# Mutating a nanobody against a YheE family protein

The target is a YheE family protein from Bacillales.

Target sequence: MLTNFNIEKILFKNQFSERYQFVLDVKGNEFKGLYHNGEITWFNPQPLNYLEEKHLDKVESNVHKKMKKHLVN

Starting nanobody, numbered sequentially rather than by an antibody scheme: ELQLVESGGGLVQAGGSLTVSCAASGFSIRGTTMGWSRQAPGKERELVAMIFPDGRTDYADTVEGRFTISRDNAKNTLYLQMNSLKPEDTAMYYCVAFLKLRGRTKLIRFAYWGQGTQVTVSG

A model of the two together, with the target as the first chain:
Amino acid sequence: MLTNFNIEKILFKNQFSERYQFVLDVKGNEFKGLYHNGEITWFNPQPLNYLEEKHLDKVESNVHKKMKKHLVN
Amino acid sequence: ELQLVESGGGLVQAGGSLTVSCAASGFSIRGTTMGWSRQAPGKERELVAMIFPDGRTDYADTVEGRFTISRDNAKNTLYLQMNSLKPEDTAMYYCVAFLKLRGRTKLIRFAYWGQGTQVTVSG
Repeated sequence: MLTNFNIEKILFKNQFSERYQFVLDVKGNEFKGLYHNGEITWFNPQPLNYLEEKHLDKVESNVHKKMKKHLVN
Repeated sequence: ELQLVESGGGLVQAGGSLTVSCAASGFSIRGTTMGWSRQAPGKERELVAMIFPDGRTDYADTVEGRFTISRDNAKNTLYLQMNSLKPEDTAMYYCVAFLKLRGRTKLIRFAYWGQGTQVTVSG
């Protein structure tokens, strides 16, 4: 489903709003977003303009899994 | 209709100060996490400041102590006061709102930003 998931940088490190900026590919499109406290926030371009909502649900589920592995380790 | 309109950019000498503004419409900034990002020539967009509904603020290390994010809820306007400006602060500055869409079964969160205002710092 998604490929090339990577954490590009940590924003506001060691502050209340610390967030992980990630990037990934889906169906030839690159999407970026932020991960914070189990919440995903998407940047432009918005995945919903390119993906059906149920596909976006699967993408978000995979982002959660990848972030959980990163944060546990 | 959602809009973020930045203004107040311009040319300023190193060591100078400038305040940029962002007029929001279509939503209330009072209950919205807001921020400022910038994109310097040849660089990726960088989120430099955030302000939360409770008034708490966070800053990127590159601007901490020099920039101040603030808002006027009555005017629905966000501000960035920039002091001790350096040539490396030259960038297009974008107001950012962290918004939600109601999807079919859940909320979808996204960052929305305007067209930006150019700040150029000459040495």

All structures and binding effects here are computed rather than measured, so they may be mistaken.

## Candidate 1: F52D

F52D, in the nanobody's CDR2, is predicted to strengthen binding greatly over the starting design. The phenylalanine lies against target F16 and S17, whereas the aspartate only grazes F16. Elsewhere, binder F98 settles against target R19 and L34, and framework W113 loses touch with target N44.

Giving up an aromatic contact is an unusual way to gain. Perhaps the bulky ring keeps neighboring surfaces from seating, or a negative charge suits the region around target R19, although no salt bridge appears there. F52D is carried forward as the baseline.

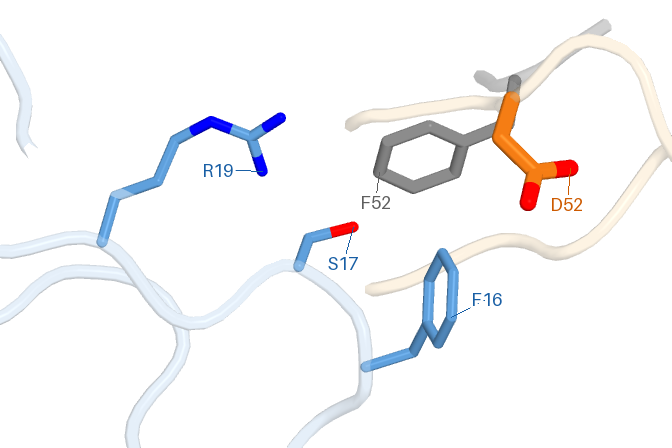
F52D near target F16, S17 and R19, with the old side chain in gray, the new one in orange and target residues in blue. Dashes in these pictures mark polar contacts in a single prediction; a bond that most other predictions lack is treated as absent in the text.

## Candidate 2: K106R

With K106R in CDR3, predicted binding is essentially unchanged. The lysine forms salt bridges with D57 and E60 on a target helix, and arginine reaches the same partners. These acids seem to want a positive charge on a long side chain, with little preference between ammonium and guanidinium. The baseline keeps its lysine.

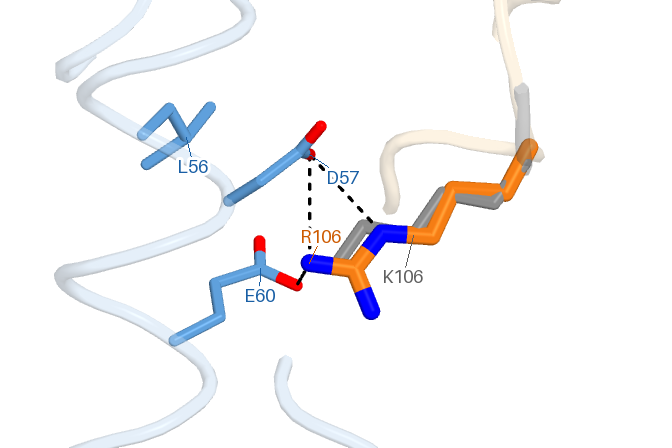
K106R beside target L56, D57 and E60.

## Candidate 3: R104P+K106R

The CDR3 pair R104P+K106R comes out behind the baseline in the prediction. Binder position 106 still pairs with target D57 and E60. Proline at 104 stays against target E53 but lacks the backbone hydrogen bond that arginine makes to it, while binder T105 picks up a hydrogen bond to E53.

Since K106R alone is neutral, suspicion falls on the proline, which has no amide hydrogen to donate and also restricts the loop's shape. Neither mutation is kept.

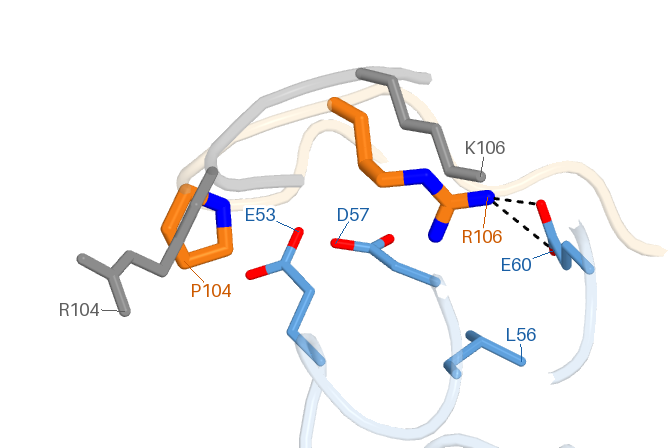
R104P+K106R with target E53, L56, D57 and E60.

## Candidate 4: G103Y+R109F

Together, G103Y+R109F are expected to hurt. Binder G103 hardly reaches target E53, and tyrosine fills out the contact with both E53 and L48. Phenylalanine at 109 retains the contacts with target E39 and T41 and the backbone hydrogen bond with W42, but cannot form arginine's salt bridge to E39.

Binder T105 gains a hydrogen bond to target E53 as binder R104 loses its backbone bond there. Binder K106 now touches target L56, and binder F98 leaves target R19. The lost charge pair may matter, but the mutations cannot be judged separately here, and both are dropped.

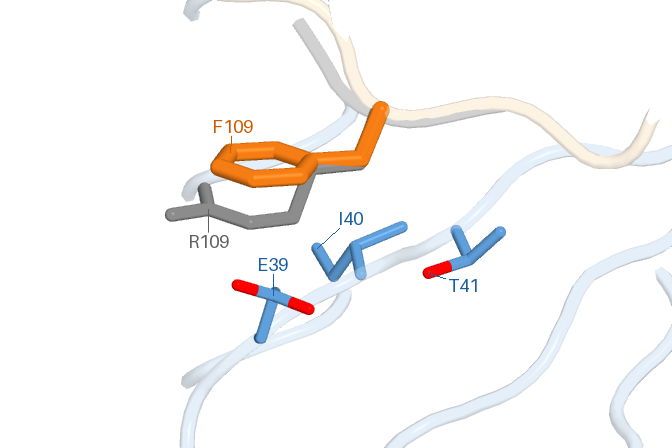
R109F against target E39, I40 and T41.

## Candidate 5: F98S

F98S is predicted to weaken binding. In the baseline, this CDR3 ring rests on the target strand residues R19 and L34. Serine reaches neither and only brushes target T41, and binder R109 also loses its packing against target E39. A leucine and the long flank of an arginine make a good seat for an aromatic ring, which a small hydroxyl probably leaves unfilled. F98 stays.

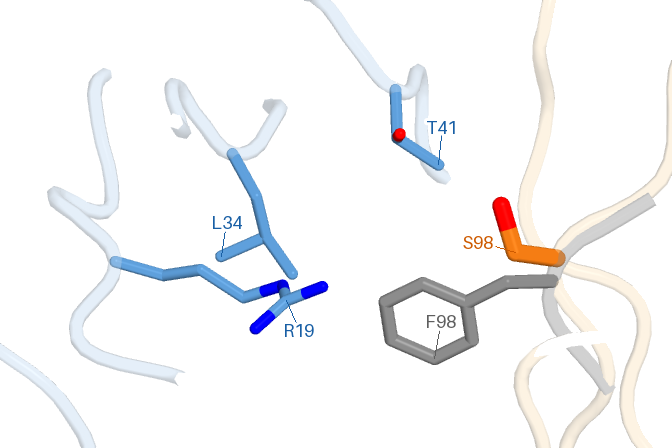
F98S among target R19, L34 and T41.

## Candidate 6: D58N

The CDR2 mutation D58N is inferior by the score. Aspartate nestles against target F12, Q15 and S17, hydrogen bonding to the backbone of F16 and S17 and to the S17 side chain. Asparagine keeps the packing and bonds to Q15 and S17, but the bonds to the target backbone disappear, as does the contact of binder F98 with target R19.

A carboxylate accepts hydrogen bonds through either oxygen, so it likely suits this loop's backbone amides better than its neutral lookalike. The baseline retains D58.

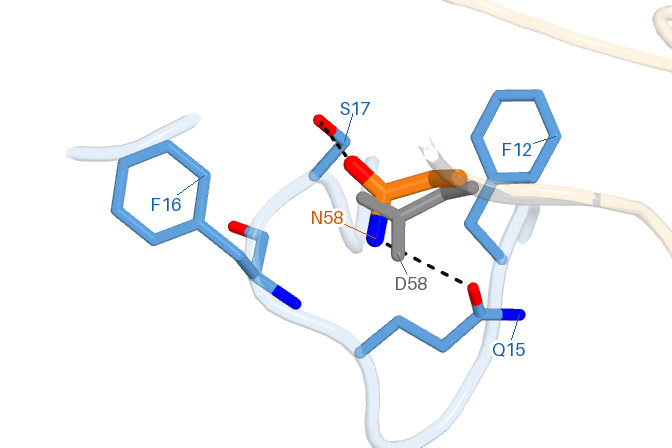
D58N at target F12, Q15, F16 and S17.

## Candidate 7: M50N

M50N, also in CDR2, is predicted to diminish binding sharply. Methionine spans target F12, S17 and R19. The shorter asparagine still meets F12 and S17 but falls short of R19, which loses binder F98 as well. The likely cost is a polar amide where a flexible, nonpolar chain fits, compounded by the loss of packing around target R19. The mutation is discarded.

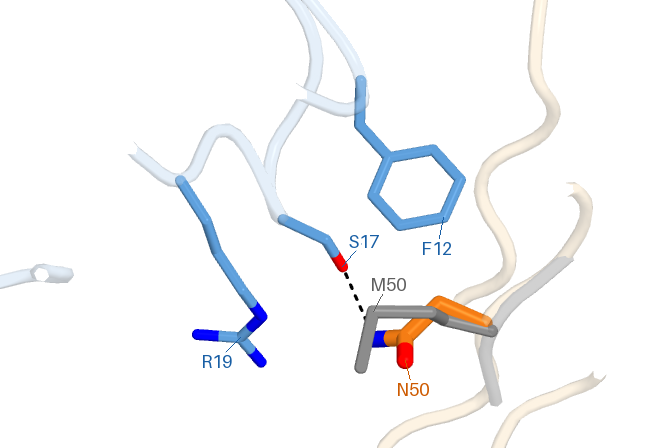
M50N facing target F12, S17 and R19.

## Candidate 8: R109K

In the prediction, R109K comes out behind. Lysine preserves the packing along target E39 and T41 and the backbone bond with W42, and binder T105 adds a backbone hydrogen bond to target E53. The salt bridge to target E39 is gone, however, even though the charge is conserved. Lysine's shorter reach and different tip may leave that acid without a partner. The baseline is unchanged.

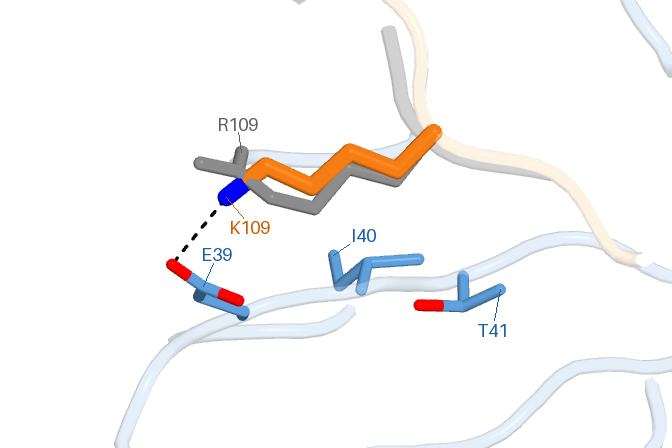
R109K alongside target E39, I40 and T41.

## Candidate 9: F110L

F110L in CDR3 is expected to hurt binding. Either side chain leans on Q46 in a target loop, and with leucine present, binder T105 even gains backbone and side-chain hydrogen bonds to target E53. The contacts do not explain the loss. A flat ring may simply cover the glutamine better than a branched chain does. Leucine is not adopted.

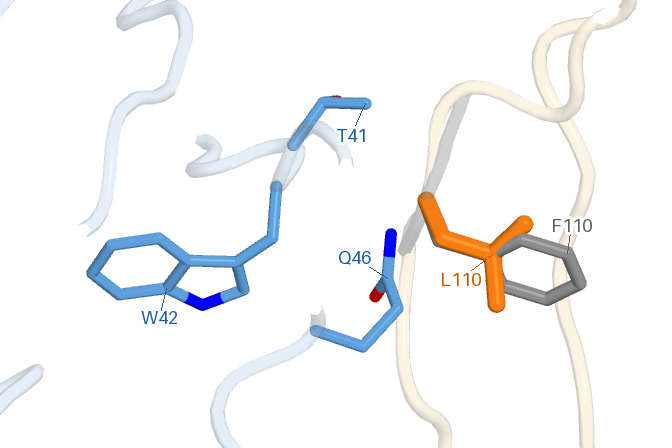
F110L near target T41, W42 and Q46.

## Candidate 10: G103D+I108T

Combining G103D+I108T is predicted to weaken binding. Aspartate at 103 finds no lasting partner. Binder I108 sits against L48, E53 and L56 on the target's helical surface, and threonine abandons these to touch and hydrogen bond with E60.

The surroundings rearrange too. Binder R104 takes over the salt bridge to target D57 from binder K106 and loses its backbone bond to target E53. Binder R109 gains a backbone bond with target I40, while framework R45 loses its own to target K9. Uncovering the target leucines is a plausible cost, as is adding an acid near an acidic helix, but neither is isolated. Both mutations are left behind.

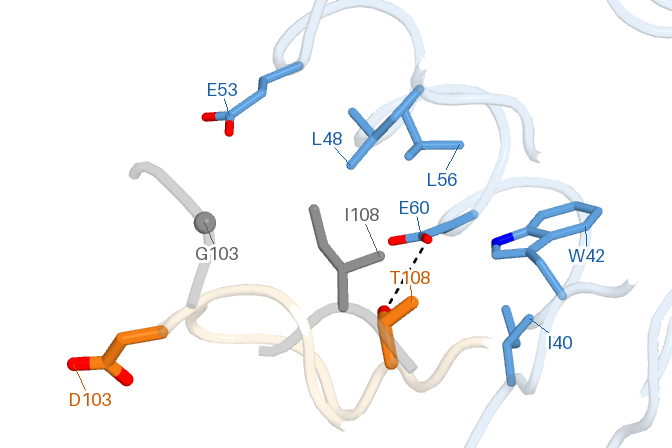
G103D+I108T with target I40, W42, L48, E53, L56 and E60.

## Candidate 11: L101V

L101V comes out about level with the baseline in the prediction. This CDR3 leucine only skims target L48, and valine makes no consistent contact at all. There seems to be little to lose by shortening so marginal a side chain, and the baseline stands.

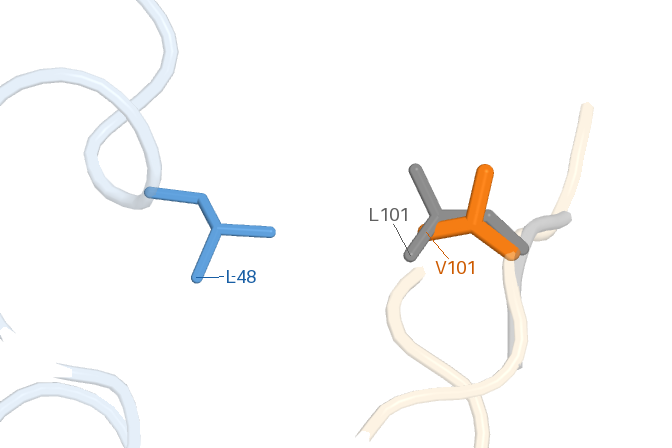
L101V next to target L48.

## Candidate 12: L101R+F110Y

L101R+F110Y is predicted to boost binding. Arginine at 101 replaces the faint contact with target L48 by a hydrogen bond to target Q46. Tyrosine at 110 rests against Q46 as phenylalanine does, and binder T105 gains a backbone hydrogen bond to target E53.

The glutamine now has a polar partner as well as an aromatic cover, which could account for the gain, though neither mutation is tested alone. Both join F52D in the new baseline.

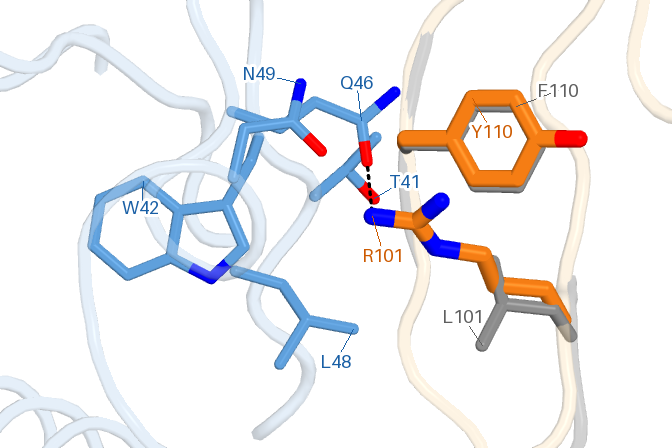
L101R+F110Y around target T41, W42, Q46, L48 and N49.

## Candidate 13: K106Y

By the score, K106Y is inferior to that baseline. Tyrosine gives up the salt bridges with target D57 and E60 and finds no stable contact in return. Binder R104 and T105 lose their backbone bonds to target E53, binder I108 shifts from target L56 toward I40 and E60, and binder R109 gains a backbone bond with target I40.

Given that arginine is tolerated at 106, the positive charge probably holds this stretch of CDR3 in register on the helix. K106 remains.

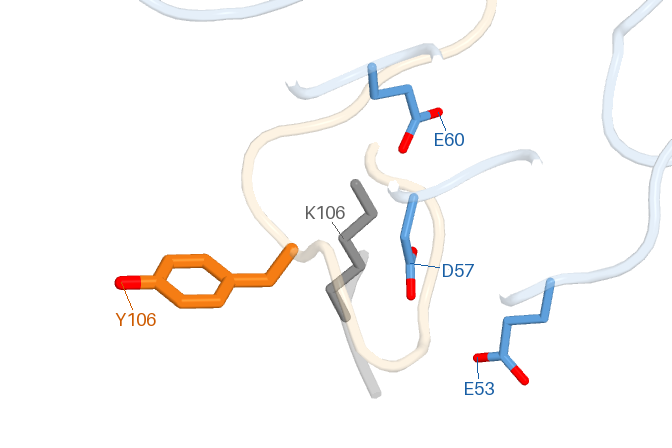
K106Y opposite target E53, D57 and E60.

## Candidate 14: T105N

T105N is expected to make little difference. Threonine and asparagine both hydrogen bond to target E53 through the binder backbone, which may be why the side chain can be exchanged. Binder K106 adds packing and a backbone bond to target E53 without any clear predicted benefit. The baseline keeps threonine.

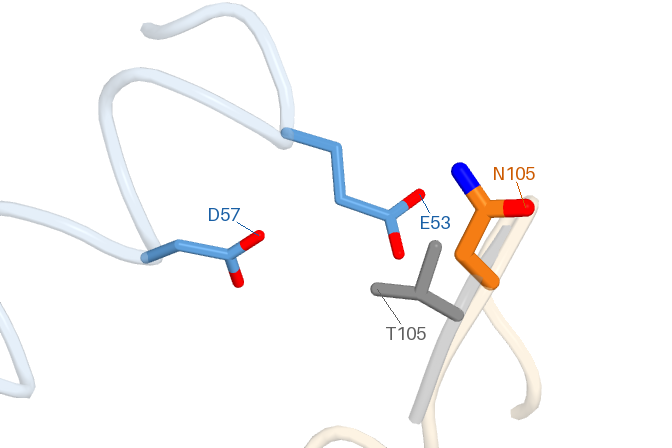
T105N beside target E53 and D57.

## Candidate 15: D58Y+G103Y

The double mutation D58Y+G103Y is predicted to diminish binding. Tyrosine at 58 spreads over target F12, Q15, F16 and S17 but makes none of aspartate's hydrogen bonds. Tyrosine at 103 again meets target L48 and E53, and binder K106 touches target L56. Meanwhile, binder M50 leaves target S17, binder F98 leaves target R19, and binder R104 loses its backbone bond to target E53.

D58N suggests that the missing carboxylate is costly, though G103Y may contribute too. Neither is carried forward.

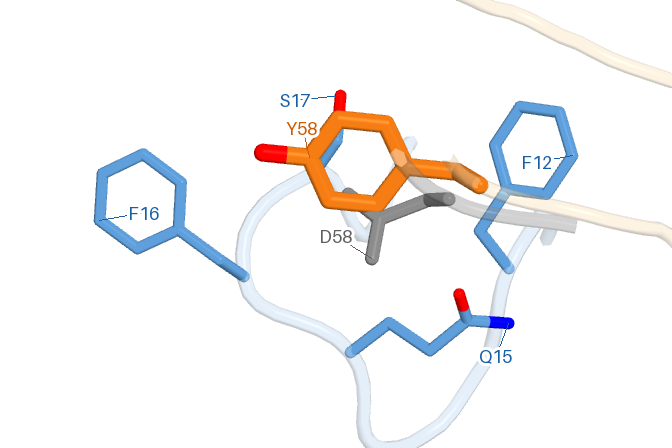
D58Y against target F12, Q15, F16 and S17.

## Candidate 16: R109P

R109P comes out ahead in the prediction. Proline lies along the target strand at E39, I40 and T41, with I40 a new contact. The backbone hydrogen bond with target W42 survives, as proline can still accept through its carbonyl. Arginine's salt bridge is lost, but binder K100 now pairs with target E39.

That replacement is absent from the lysine and phenylalanine candidates, suggesting that E39 needs a partner but can take it from another position. The ring may also hold the backbone in a shape suited to the strand. R109P enters the baseline.

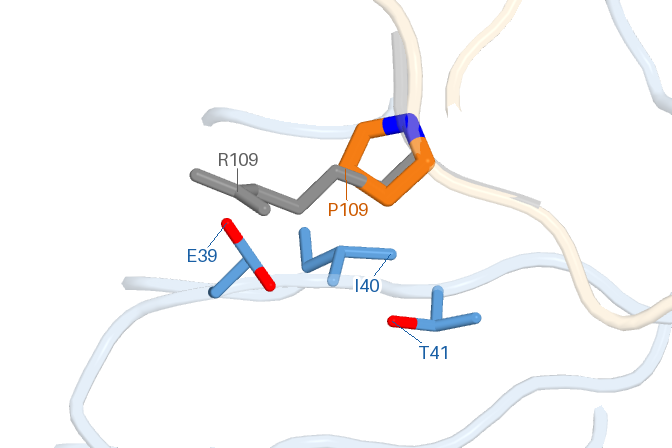
R109P along target E39, I40 and T41.

## Candidate 17: R56K

R56K in CDR2 leaves predicted binding about where it is. Both residues lie against target F16, and with lysine present, binder D52 also closes up on that ring. Either long, basic side chain appears adequate beside the aromatic face, so the baseline keeps R56.

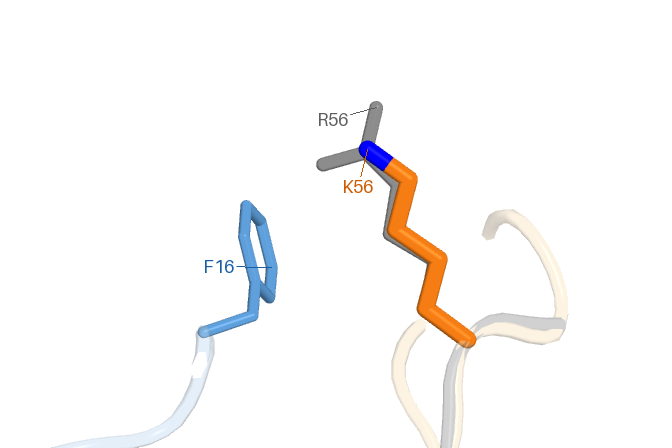
R56K next to target F16.

## The resulting design

The best design is candidate 16, which carries F52D+L101R+R109P+F110Y. It is far superior to the starting nanobody by the score, and its interface is modelled with confidence. In this model, binder R101 hydrogen bonds to target N49 as well as Q46, and rests against L48.

Final sequence: ELQLVESGGGLVQAGGSLTVSCAASGFSIRGTTMGWSRQAPGKERELVAMIDPDGRTDYADTVEGRFTISRDNAKNTLYLQMNSLKPEDTAMYYCVAFLKRRGRTKLIPYAYWGQGTQVTVSG

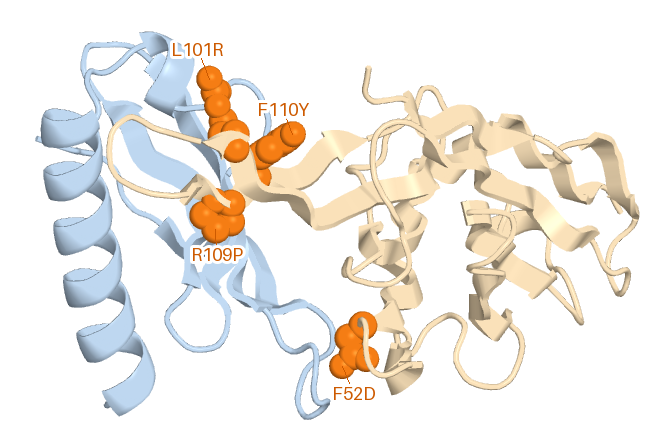
The whole final complex, with the target in pale blue, the binder in pale orange and side chains that differ from the start as orange spheres.

## What this target wants from a binder

Around target F12 to R19, the predictions favor a carboxylate at binder 58 for the loop backbone, a long nonpolar chain at 50, and an aromatic ring at 98 against target R19 and L34. They strongly prefer aspartate to phenylalanine at 52, and accept arginine or lysine at 56.

Along target E39 to W42, they favor backbone pairing from binder 109 and 111, with proline at 109 and a basic partner for E39, here binder K100. Near target Q46, arginine at binder 101 and tyrosine at 110 are favored as a pair. The target's helical surface appears to want a positive charge at binder 106, a backbone amide at 104 and probably a hydrophobic side chain at 108.

The predictions argue against short polar residues at binder 50 or 98, removing the charge at 58 or 106, and exchanging the ring at 110 for leucine. They also give little support to extra packing that comes at the expense of existing hydrogen bonds or leaves a target acid unpaired.